The target is a DUF2577 domain-containing protein from Eubacteriales.

Target sequence: MKQLIEVIKQVALAAVREDKPTEIVFGTVVTAQPLTVRLSQKRILGPDYLVVRASCEIQCPGEGCAPRCQCDVYQPGDKLILLRFQGGQRYLIFGKEGTL

Starting antibody Fv, numbered sequentially along each chain: VH: EVQLQQSGPELVQPGASVKISCKTSGYNFLSSRIHWVKQSHGKSLEWIGGINPENGVTSYKQSFKDKATLTVDKSSSTAYMELNSLTSEDSAVYYCATMQLRYWGQGTLVTVSA VL: DILLTQSPAILSVSPGERVSFSCRASQSVYILLHWFQQRINGSPRLLIEYTEILQSGIPSRFSGSGSGTDFTLTINSVESEDIADYYCQQSQQQPWTFGSGTKLEIK

Folding the sequences together gives this model.
């Protein structure tokens, strides 16, 4: 009777997914100002759900190191790579999806 | 399971101040902004402002900048709104909300007696 | 500030009828328009987010459409539990603003 073992596995997997563990997800920018990102046909994230990185480059060509901060600029249609926080309340934007 | 429980009704004198609490549960308090909304008699809804509980940064509608003060207590997962120098125009129901405006408290009636 | 104009102020319909609520913005809010229901003595309840996204637990008879400045909330077969005030709200820019509301009455 393998059906009981499979039911137990499915219940356990459903319980884990309900906790919304950290996961890499993809989205598409819908609007830039304010920033909104579509995850699916039924899911759009507004700014309260999004965390952007303050991208700072340290340029040290010599002895006078200074941080330079660079802000990502997102446009409608941009494909994004995101990291979902545990619990699913926040999403970190890693950046734009590239091409190889 | 997200719940916002507000403090009870207030009957106050003109010129006084009142501090409304919004105790949250069922989610990570620090991960979502808390917004406050006024509903006057006559059914108007008016956004007052919001606060980021992680860093305390606030935003206010201009008309409320000198009227309302938003704060949080991280240890109790509670947001507060203080209204000062109350007049009869401040008599309203006040709501807190979170996850943009997805989850709402039950509202707090403030009555400023003439 | 972005003004949201809801019309009409009162809709009176029979059970089972299709009803539509209008919301017009004074400037484009793109898709960042949301719909709320408020029953008597209740808190506002989010029905539709981002113009058309039906929220969990909301009956499928509710739908939203529009873009830019003109938006519509539709109930395709009104039920008695739908008696409430309905508000649109924009999150395009702060301050966030609400429409003045439309009251739904059932004949």
């Amino acid at each position: 009777m393998k059906q009981l073992i499979e039911v137990i596995k499915q219940v356990a997997l459903a319980a884990v997914r309900e906790d919304k563990p950290t996961e890499i997800v993809f989205g598409t920018v819908v609007t830039a100002q304010p920033l909104t990102v579509r995850l699916s046909q039924k899911r759009i994230l507004g700014p309260d759900y999004l965390v952007v990185r303050a991208s700072c480059e340290i340029q040290c060509p010599g002895e006078g190191c200074a941080p330079r901060c660079q802000c990502d600029v997102y446009q409608p249609g941009d494909k994004l790579i995101l990291l979902r926080f545990q619990g699913g309340q926040r999403y970190l934007i890693f950046g734009k999806e590239g091409t190889l | 399971e997200v719940q916002l429980q507000q403090s009870g009704p207030e009957l106050v004198q003109p010129g006084a101040s009142v501090k409304i609490s919004c105790k949250t549960s069922g989610y990570n308090f620090l991960s979502s902004r808390i917004h406050w909304v006024k509903q006057s008699h006559g059914k108007s809804l008016e956004w007052i402002g919001g606060i980021n509980p992680e860093n305390g940064v606030t935003s206010y509608k201009q008309s409320f900048k000198d009227k309302a003060t938003l704060t949080v207590d991280k240890s109790s997962s509670t947001a507060y709104m203080e209204l000062n120098s109350l007049t009869s125009e401040d008599s309203a129901v006040y709501y807190c909300a979170t996850m943009q405006l997805r989850y709402w408290g039950q509202g707090t009636l403030v009555t400023v007696s003439a | 500030d972005i003004l949201l104009t809801q019309s009409p102020a009162i809709l009176s319909v029979s059970p089972g009828e299709r009803v539509s609520f209008s919301c017009r913005a004074s400037q484009s809010v793109y898709i960042l328009l949301h719909w709320f229901q408020q029953r008597i003595n209740g808190s506002p309840r989010l029905l539709i987010e981002y113009t058309e996204i039906l929220q969990s637990g909301i009956p499928s008879r509710f739908s939203g459409s529009g873009s830019g400045t003109d938006f519509t909330l539709t109930i395709n077969s009104v039920e008695s539990e739908d008696i409430a005030d309905y508000y649109c709200q924009q999150s395009q820019q702060q301050p966030w603003t609400f429409g003045s509301g439309t009251k739904l009455e059932i004949k």

All structures here are computed rather than measured, as is every judgment of whether a mutation strengthens, weakens or preserves binding.

## Round 1: light-chain I31W

The predicted change in binding for light-chain I31W is a large decrease. In the starting design, this CDR-L1 isoleucine rests against V30 on a target strand. With tryptophan, the antibody cannot be placed reliably on the target, so its new contacts are unknown. The indole may be too bulky for a site that suits a compact aliphatic group. The starting design remains the running best.

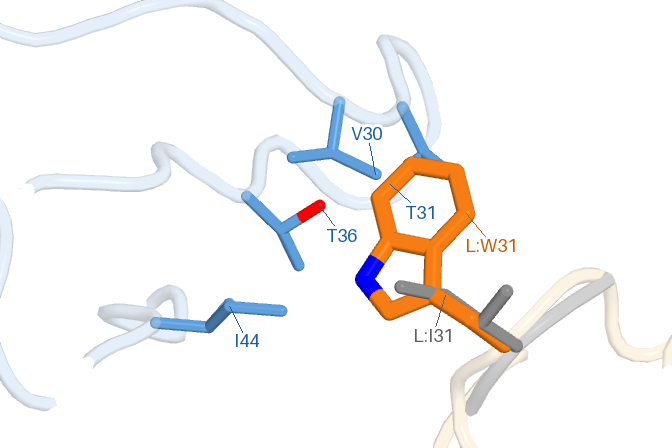
Light-chain I31W is laid onto the earlier pose near target V30, T31, T36 and I44, with the old side chain gray, the new one orange and target residues blue. Throughout, dashed lines are the polar contacts of just the one model drawn; a bond that most other predictions lack is treated as absent in the text.

## Round 2: heavy-chain S32I and light-chain Y50Q

The variant with heavy-chain S32I and light-chain Y50Q is predicted to engage the target far less strongly than the running best, and is dropped. Heavy-chain S32, in CDR-H1, hydrogen-bonds to target Q89. Light-chain Y50, in CDR-L2, lies against target T36 and I44 and hydrogen-bonds to the backbone of target G46. The variant yields no dependable pose. Isoleucine lacks the hydroxyl and glutamine lacks the ring, so either loss, or both, could be responsible.

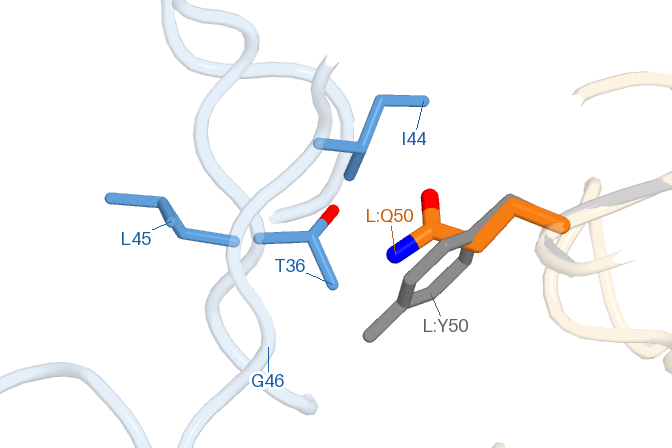
Light-chain Y50Q is overlaid on the earlier pose beside target T36, I44, L45 and G46.

## Round 3: light-chain Y30F

Light-chain Y30F leaves predicted binding about level with the running best. Tyrosine and phenylalanine both lean on target T31 from CDR-L1, which suggests that the hydroxyl contributes little. The tyrosine stays.

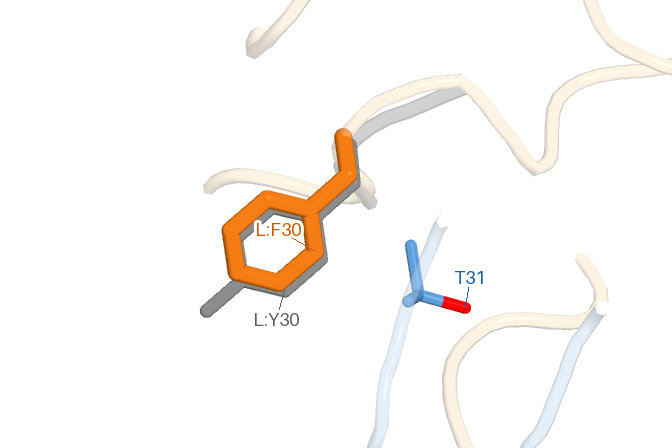
Light-chain Y30F is shown with target T31.

## Round 4: light-chain I31R

With light-chain I31R, the antibody is expected to bind much less tightly. Isoleucine offers target V30 a small nonpolar partner, whereas the arginine variant has no trustworthy placement. Arginine and tryptophan differ in chemistry but are both larger than isoleucine, so limited room is a plausible common cause. The isoleucine is retained.

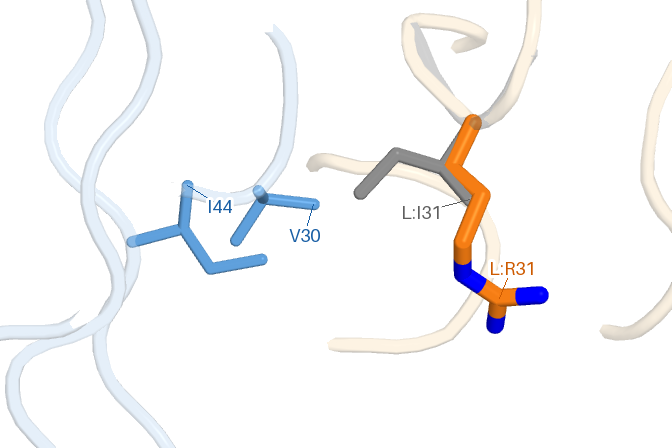
Light-chain I31R is superimposed on the earlier pose near target V30 and I44.

## Round 5: heavy-chain S31Q

Under heavy-chain S31Q, computed affinity for the target goes up. The serine in CDR-H1 touches Q89 and R90 in a target loop. Glutamine keeps these contacts, reaches target F85 as well, and hydrogen-bonds through its own backbone to target R90. Elsewhere, heavy-chain Q100 comes to rest against target Y49. The longer side chain probably covers surface that serine cannot reach while staying polar enough for its neighbors. This variant becomes the running best.

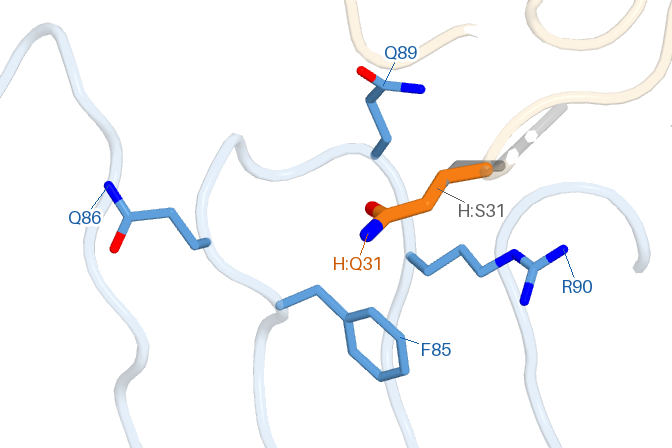
Heavy-chain S31Q is shown among target F85, Q86, Q89 and R90.

## Round 6: light-chain Y50K

For light-chain Y50K, the modelled effect on binding is a steep decrease. In the running best, the tyrosine meets target I44 and hydrogen-bonds to the backbone of target G46. With lysine, the arrangement of the complex is uncertain. A flexible, charged chain is probably a poor substitute for a flat ring beside a hydrophobic strand residue. The glutamine of round 2 also fits a need for the ring, although it came with another mutation. The tyrosine is kept.

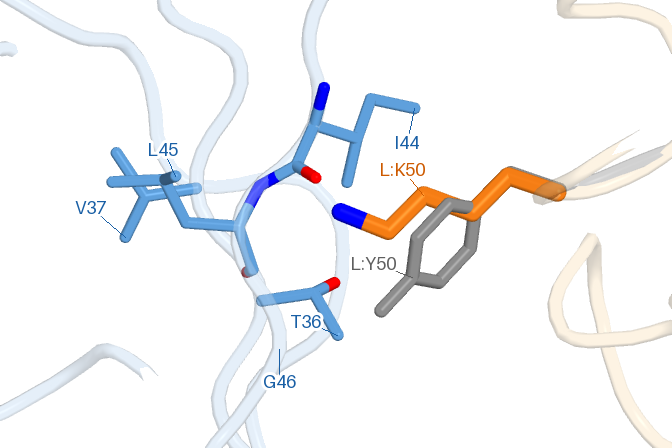
Light-chain Y50K is laid onto the earlier pose beside target T36, V37, I44, L45 and G46.

## Round 7: heavy-chain H35K and Q100E

Heavy-chain H35K and Q100E together raise predicted binding above the running best, and both are carried forward. At heavy-chain position 35 in CDR-H1, a hydrogen bond to D48, on a short target helix, becomes a salt bridge.

In CDR-H3, heavy-chain Q100 touches target D48 and Y49, hydrogen-bonds to the backbone of target G46, and bonds to target D48 through its own backbone. Its replacement, glutamate, lies against target G46, D48 and Y49 and hydrogen-bonds to the backbone of target D48, despite that residue's nearby negative charge. Light-chain L32 loses contact with target T36. The lysine may help offset the crowded carboxylates, but the gain cannot be assigned to either mutation alone.

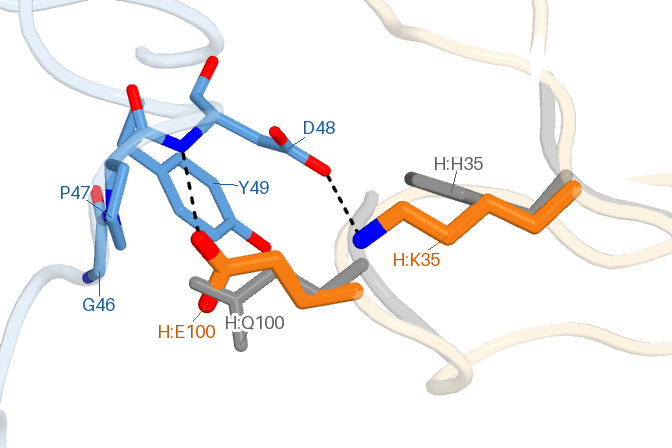
Heavy-chain Q100E and H35K are shown with target G46, P47, D48 and Y49.

## Round 8: heavy-chain Q31T

Heavy-chain Q31T brings predicted binding down relative to the running best. Threonine preserves the packing and backbone hydrogen bond with target R90 but no longer touches target Q89. Heavy-chain Y27 and N28 also lose their hold on target Q89, and heavy-chain R33 stops packing against target D48. New contacts, from heavy-chain M99 to target Y49 and from the backbone of heavy-chain E100 to target D48, do not compensate. Like serine, threonine may be too short here, and its branching may also shift the loop. Glutamine stays.

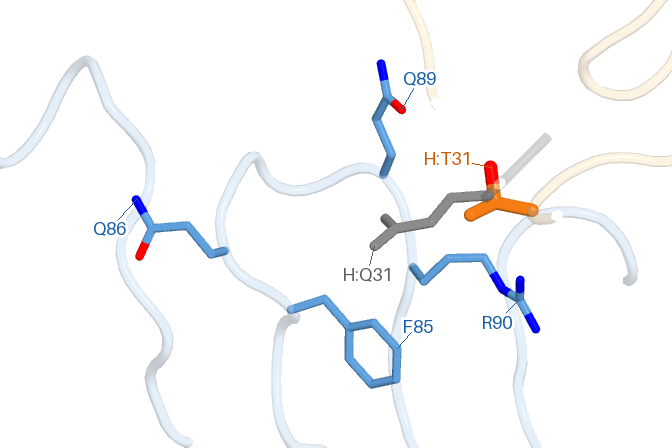
Heavy-chain Q31T appears beside target F85, Q86, Q89 and R90.

## Round 9: heavy-chain R102Q

With heavy-chain R102Q, the antibody is expected to bind about as tightly as before. The CDR-H3 arginine hydrogen-bonds to target Y49 but sits near the like charge of target R43. Glutamine only grazes target Y49. Losing a hydrogen bond and relieving a repulsion may roughly cancel, and the running best is unchanged.

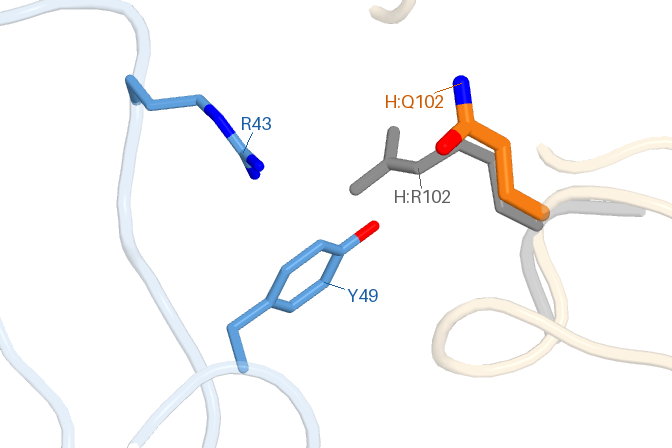
Heavy-chain R102Q is shown with target R43 and Y49.

## Round 10: heavy-chain E100K

Under heavy-chain E100K, modelled affinity falls sharply. Lysine still touches target D48, but gives up glutamate's hydrogen bond to that residue's backbone and its contacts with target G46 and Y49. Packing between heavy-chain R33 and target D48 also disappears. Charge alone would favor lysine beside an aspartate, so local fit appears to matter more. Backbone NH groups at the start of a helix often welcome a hydrogen-bond acceptor, which a lysine side chain cannot supply. Glutamate is retained.

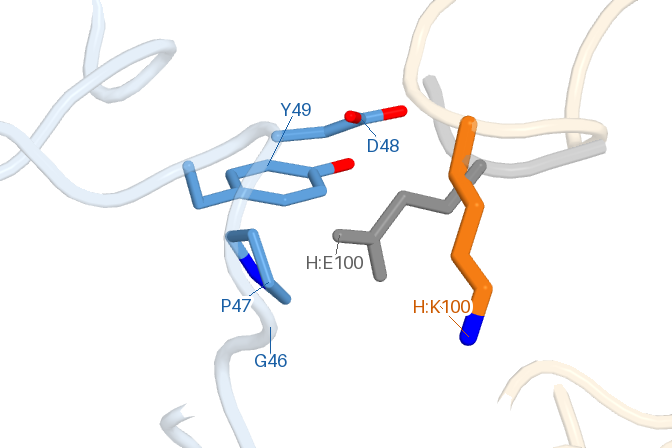
Heavy-chain E100K is drawn against target G46, P47, D48 and Y49.

## Round 11: heavy-chain R33D

The computed change in binding for heavy-chain R33D is essentially none. The CDR-H1 arginine packs against target D48 and forms a salt bridge with it. Aspartate stays in contact but presents a like charge, and light-chain L32 parts from target T31. The contacts do not explain why this costs so little. The running best keeps its arginine.

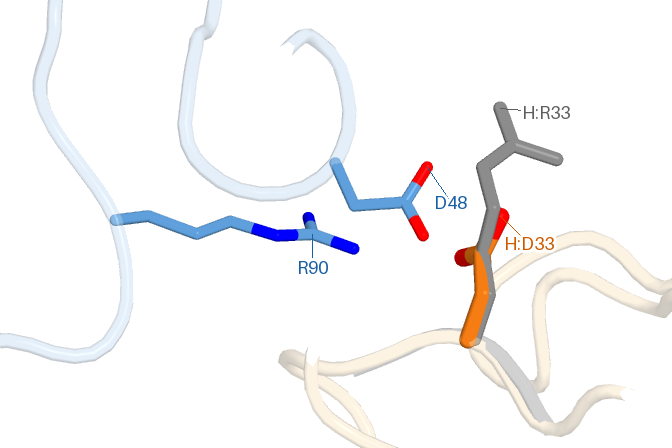
Heavy-chain R33D is shown near target D48 and R90.

## Round 12: heavy-chain K35E and light-chain E52Q

The variant with heavy-chain K35E and light-chain E52Q is predicted to engage the target about as strongly as the running best, and neither mutation is kept. Glutamate at heavy-chain position 35 loses the salt bridge to target D48 and finds no lasting partner. Light-chain position 52, in CDR-L2, has no consistent target contact in either form.

Heavy-chain R33 trades its salt bridge with target D48 for a hydrogen bond from its backbone, and the charge of heavy-chain E100 no longer crowds target D48. That relief may balance the lost attractions, though a contribution from the light-chain mutation cannot be excluded.

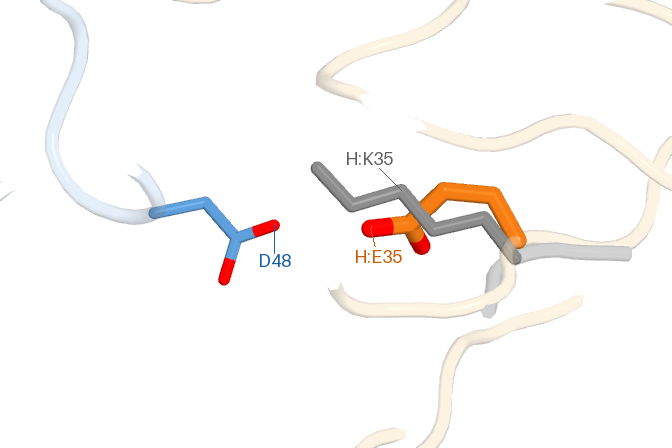
Heavy-chain K35E is shown with target D48.

## Round 13: heavy-chain Q31S and E100Q

Heavy-chain Q31S and E100Q, both returns to starting residues, put predicted binding below the running best and are discarded. Serine still touches target Q89 and R90, but the backbone hydrogen bond to target R90 is gone. Glutamine at heavy-chain position 100 reproduces glutamate's contacts without the charge conflict. Together with round 5, this points toward the serine as a cause, but the separate effect of heavy-chain E100Q is unknown.

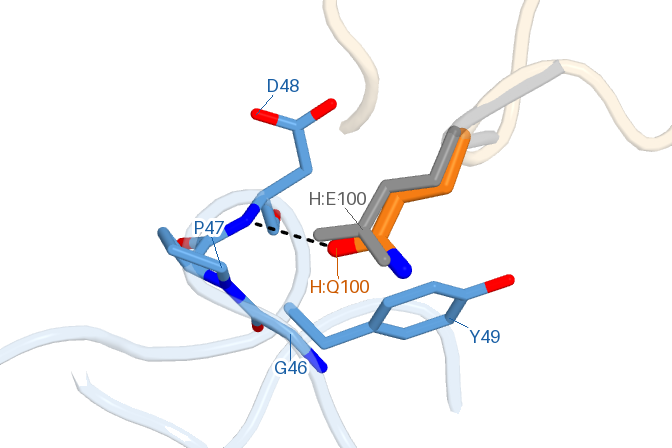
Heavy-chain E100Q appears with target G46, P47, D48 and Y49.

## Round 14: heavy-chain E100D

With heavy-chain E100D, the antibody is expected to bind less tightly. Aspartate keeps the charge and the contacts with target G46 and D48, adding a hydrogen bond from its own backbone to the latter, but no longer reaches target Y49. Heavy-chain R33 gains a hydrogen bond to the backbone of target P47, while light-chain Y50 loses its bond to that of target G46. Since the acids differ by one methylene, reach seems to matter here. Glutamate stays.

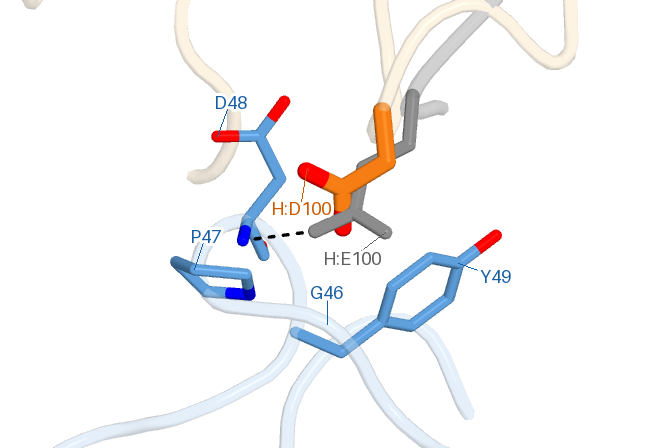
Heavy-chain E100D is shown beside target G46, P47, D48 and Y49.

## Round 15: heavy-chain Y27L

Under heavy-chain Y27L, predicted affinity rises. Leucine, like tyrosine, rests against target Q89 from CDR-H1, and the differences lie elsewhere. The backbone of heavy-chain Q31 gains a hydrogen bond to target Q89, heavy-chain R33 bonds to the backbone of target P47, and heavy-chain M99 meets target D48. The smaller side chain may let the heavy-chain loops settle more closely onto the target. This variant becomes the running best.

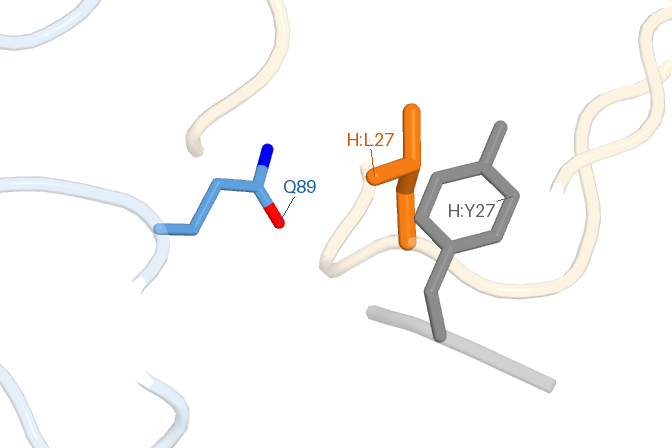
Heavy-chain Y27L is shown with target Q89.

## Round 16: light-chain L32K and I53F

For light-chain L32K with I53F, the predicted change in binding is a large decrease. In CDR-L1, lysine keeps leucine's contacts with target T31 and P34 and adds hydrogen bonds to target T31 and the backbone of target Q33. In CDR-L2, phenylalanine keeps isoleucine's contacts with target K42 and I44 and adds target Q41.

Across the interface, however, heavy-chain L27 and Q31 lose their contacts with target Q89. The larger residues may tilt the antibody, or partly burying the lysine may be costly. Their effects cannot be separated, and neither is kept.

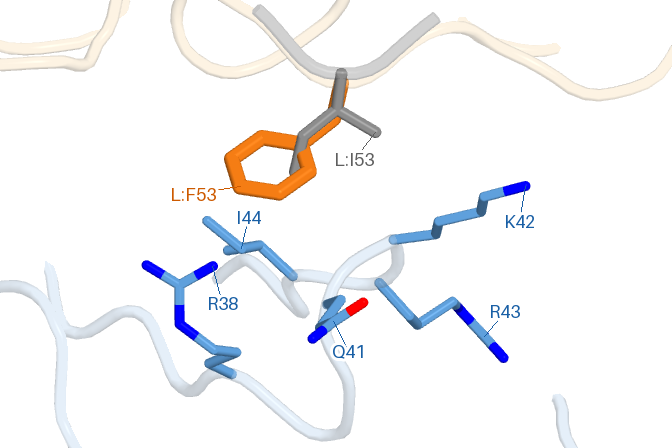
Light-chain I53F is shown among target R38, Q41, K42, R43 and I44.

## Round 17: heavy-chain K35R

The heavy-chain K35R variant is modelled to engage the target about as strongly as the running best. Both residues form a salt bridge with target D48, and the broader guanidinium group apparently adds little. Lysine stays.

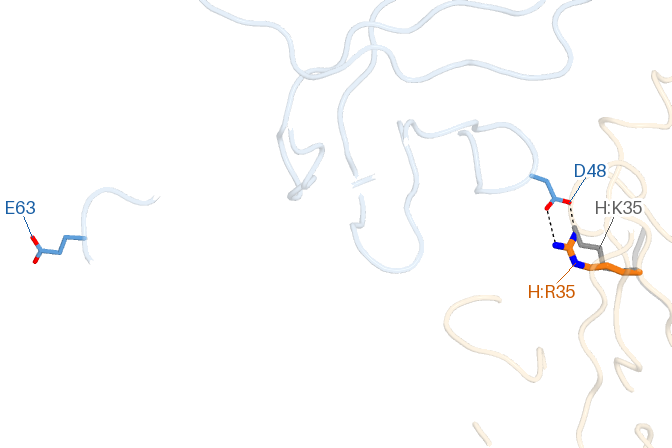
Heavy-chain K35R is shown near target D48 and E63.

## The overall best

The best design carries heavy-chain Y27L, S31Q, H35K and Q100E with an unchanged light chain. It is predicted to bind far better than the starting design, and its interface is modelled with confidence.

Final sequence: VH: EVQLQQSGPELVQPGASVKISCKTSGLNFLQSRIKWVKQSHGKSLEWIGGINPENGVTSYKQSFKDKATLTVDKSSSTAYMELNSLTSEDSAVYYCATMELRYWGQGTLVTVSA VL: DILLTQSPAILSVSPGERVSFSCRASQSVYILLHWFQQRINGSPRLLIEYTEILQSGIPSRFSGSGSGTDFTLTINSVESEDIADYYCQQSQQQPWTFGSGTKLEIK

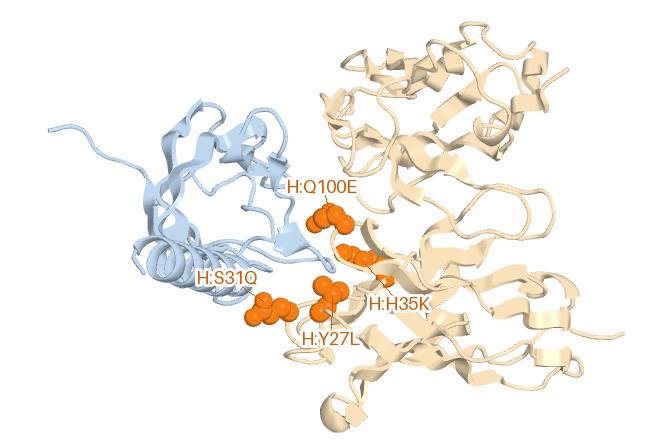
The whole final complex is shown with the target pale blue, the antibody pale orange and the side chains that differ from the start as orange spheres.

## What the predictions favor

At the target loop bearing F85, Q89 and R90, the predictions favor leucine over tyrosine at heavy-chain position 27, and the longer polar glutamine over serine or threonine at heavy-chain position 31. Heavy-chain N28 and S32 hydrogen-bond to target Q89, and heavy-chain E54 pairs with target R90, although none of these is tested alone.

Along target G46 to Y49, they favor a side chain at heavy-chain position 100 that accepts a hydrogen bond and reaches target Y49. Glutamate does so and glutamine can make similar contacts, while aspartate and especially lysine fare worse. Lysine or arginine at heavy-chain position 35 pairs with target D48, yet variants that reverse the charge there or at heavy-chain position 33 hold level, so these salt bridges appear dispensable. Heavy-chain position 102 also tolerates glutamine.

Against the target strands, the predictions favor a compact hydrophobic residue at light-chain position 31 and tyrosine at light-chain position 50, with either tyrosine or phenylalanine at light-chain position 30. They disfavor large replacements for light-chain I31, loss of the light-chain Y50 ring, and light-chain L32K combined with I53F. More broadly, they disfavor contacts gained at the expense of the heavy chain's hold on target Q89.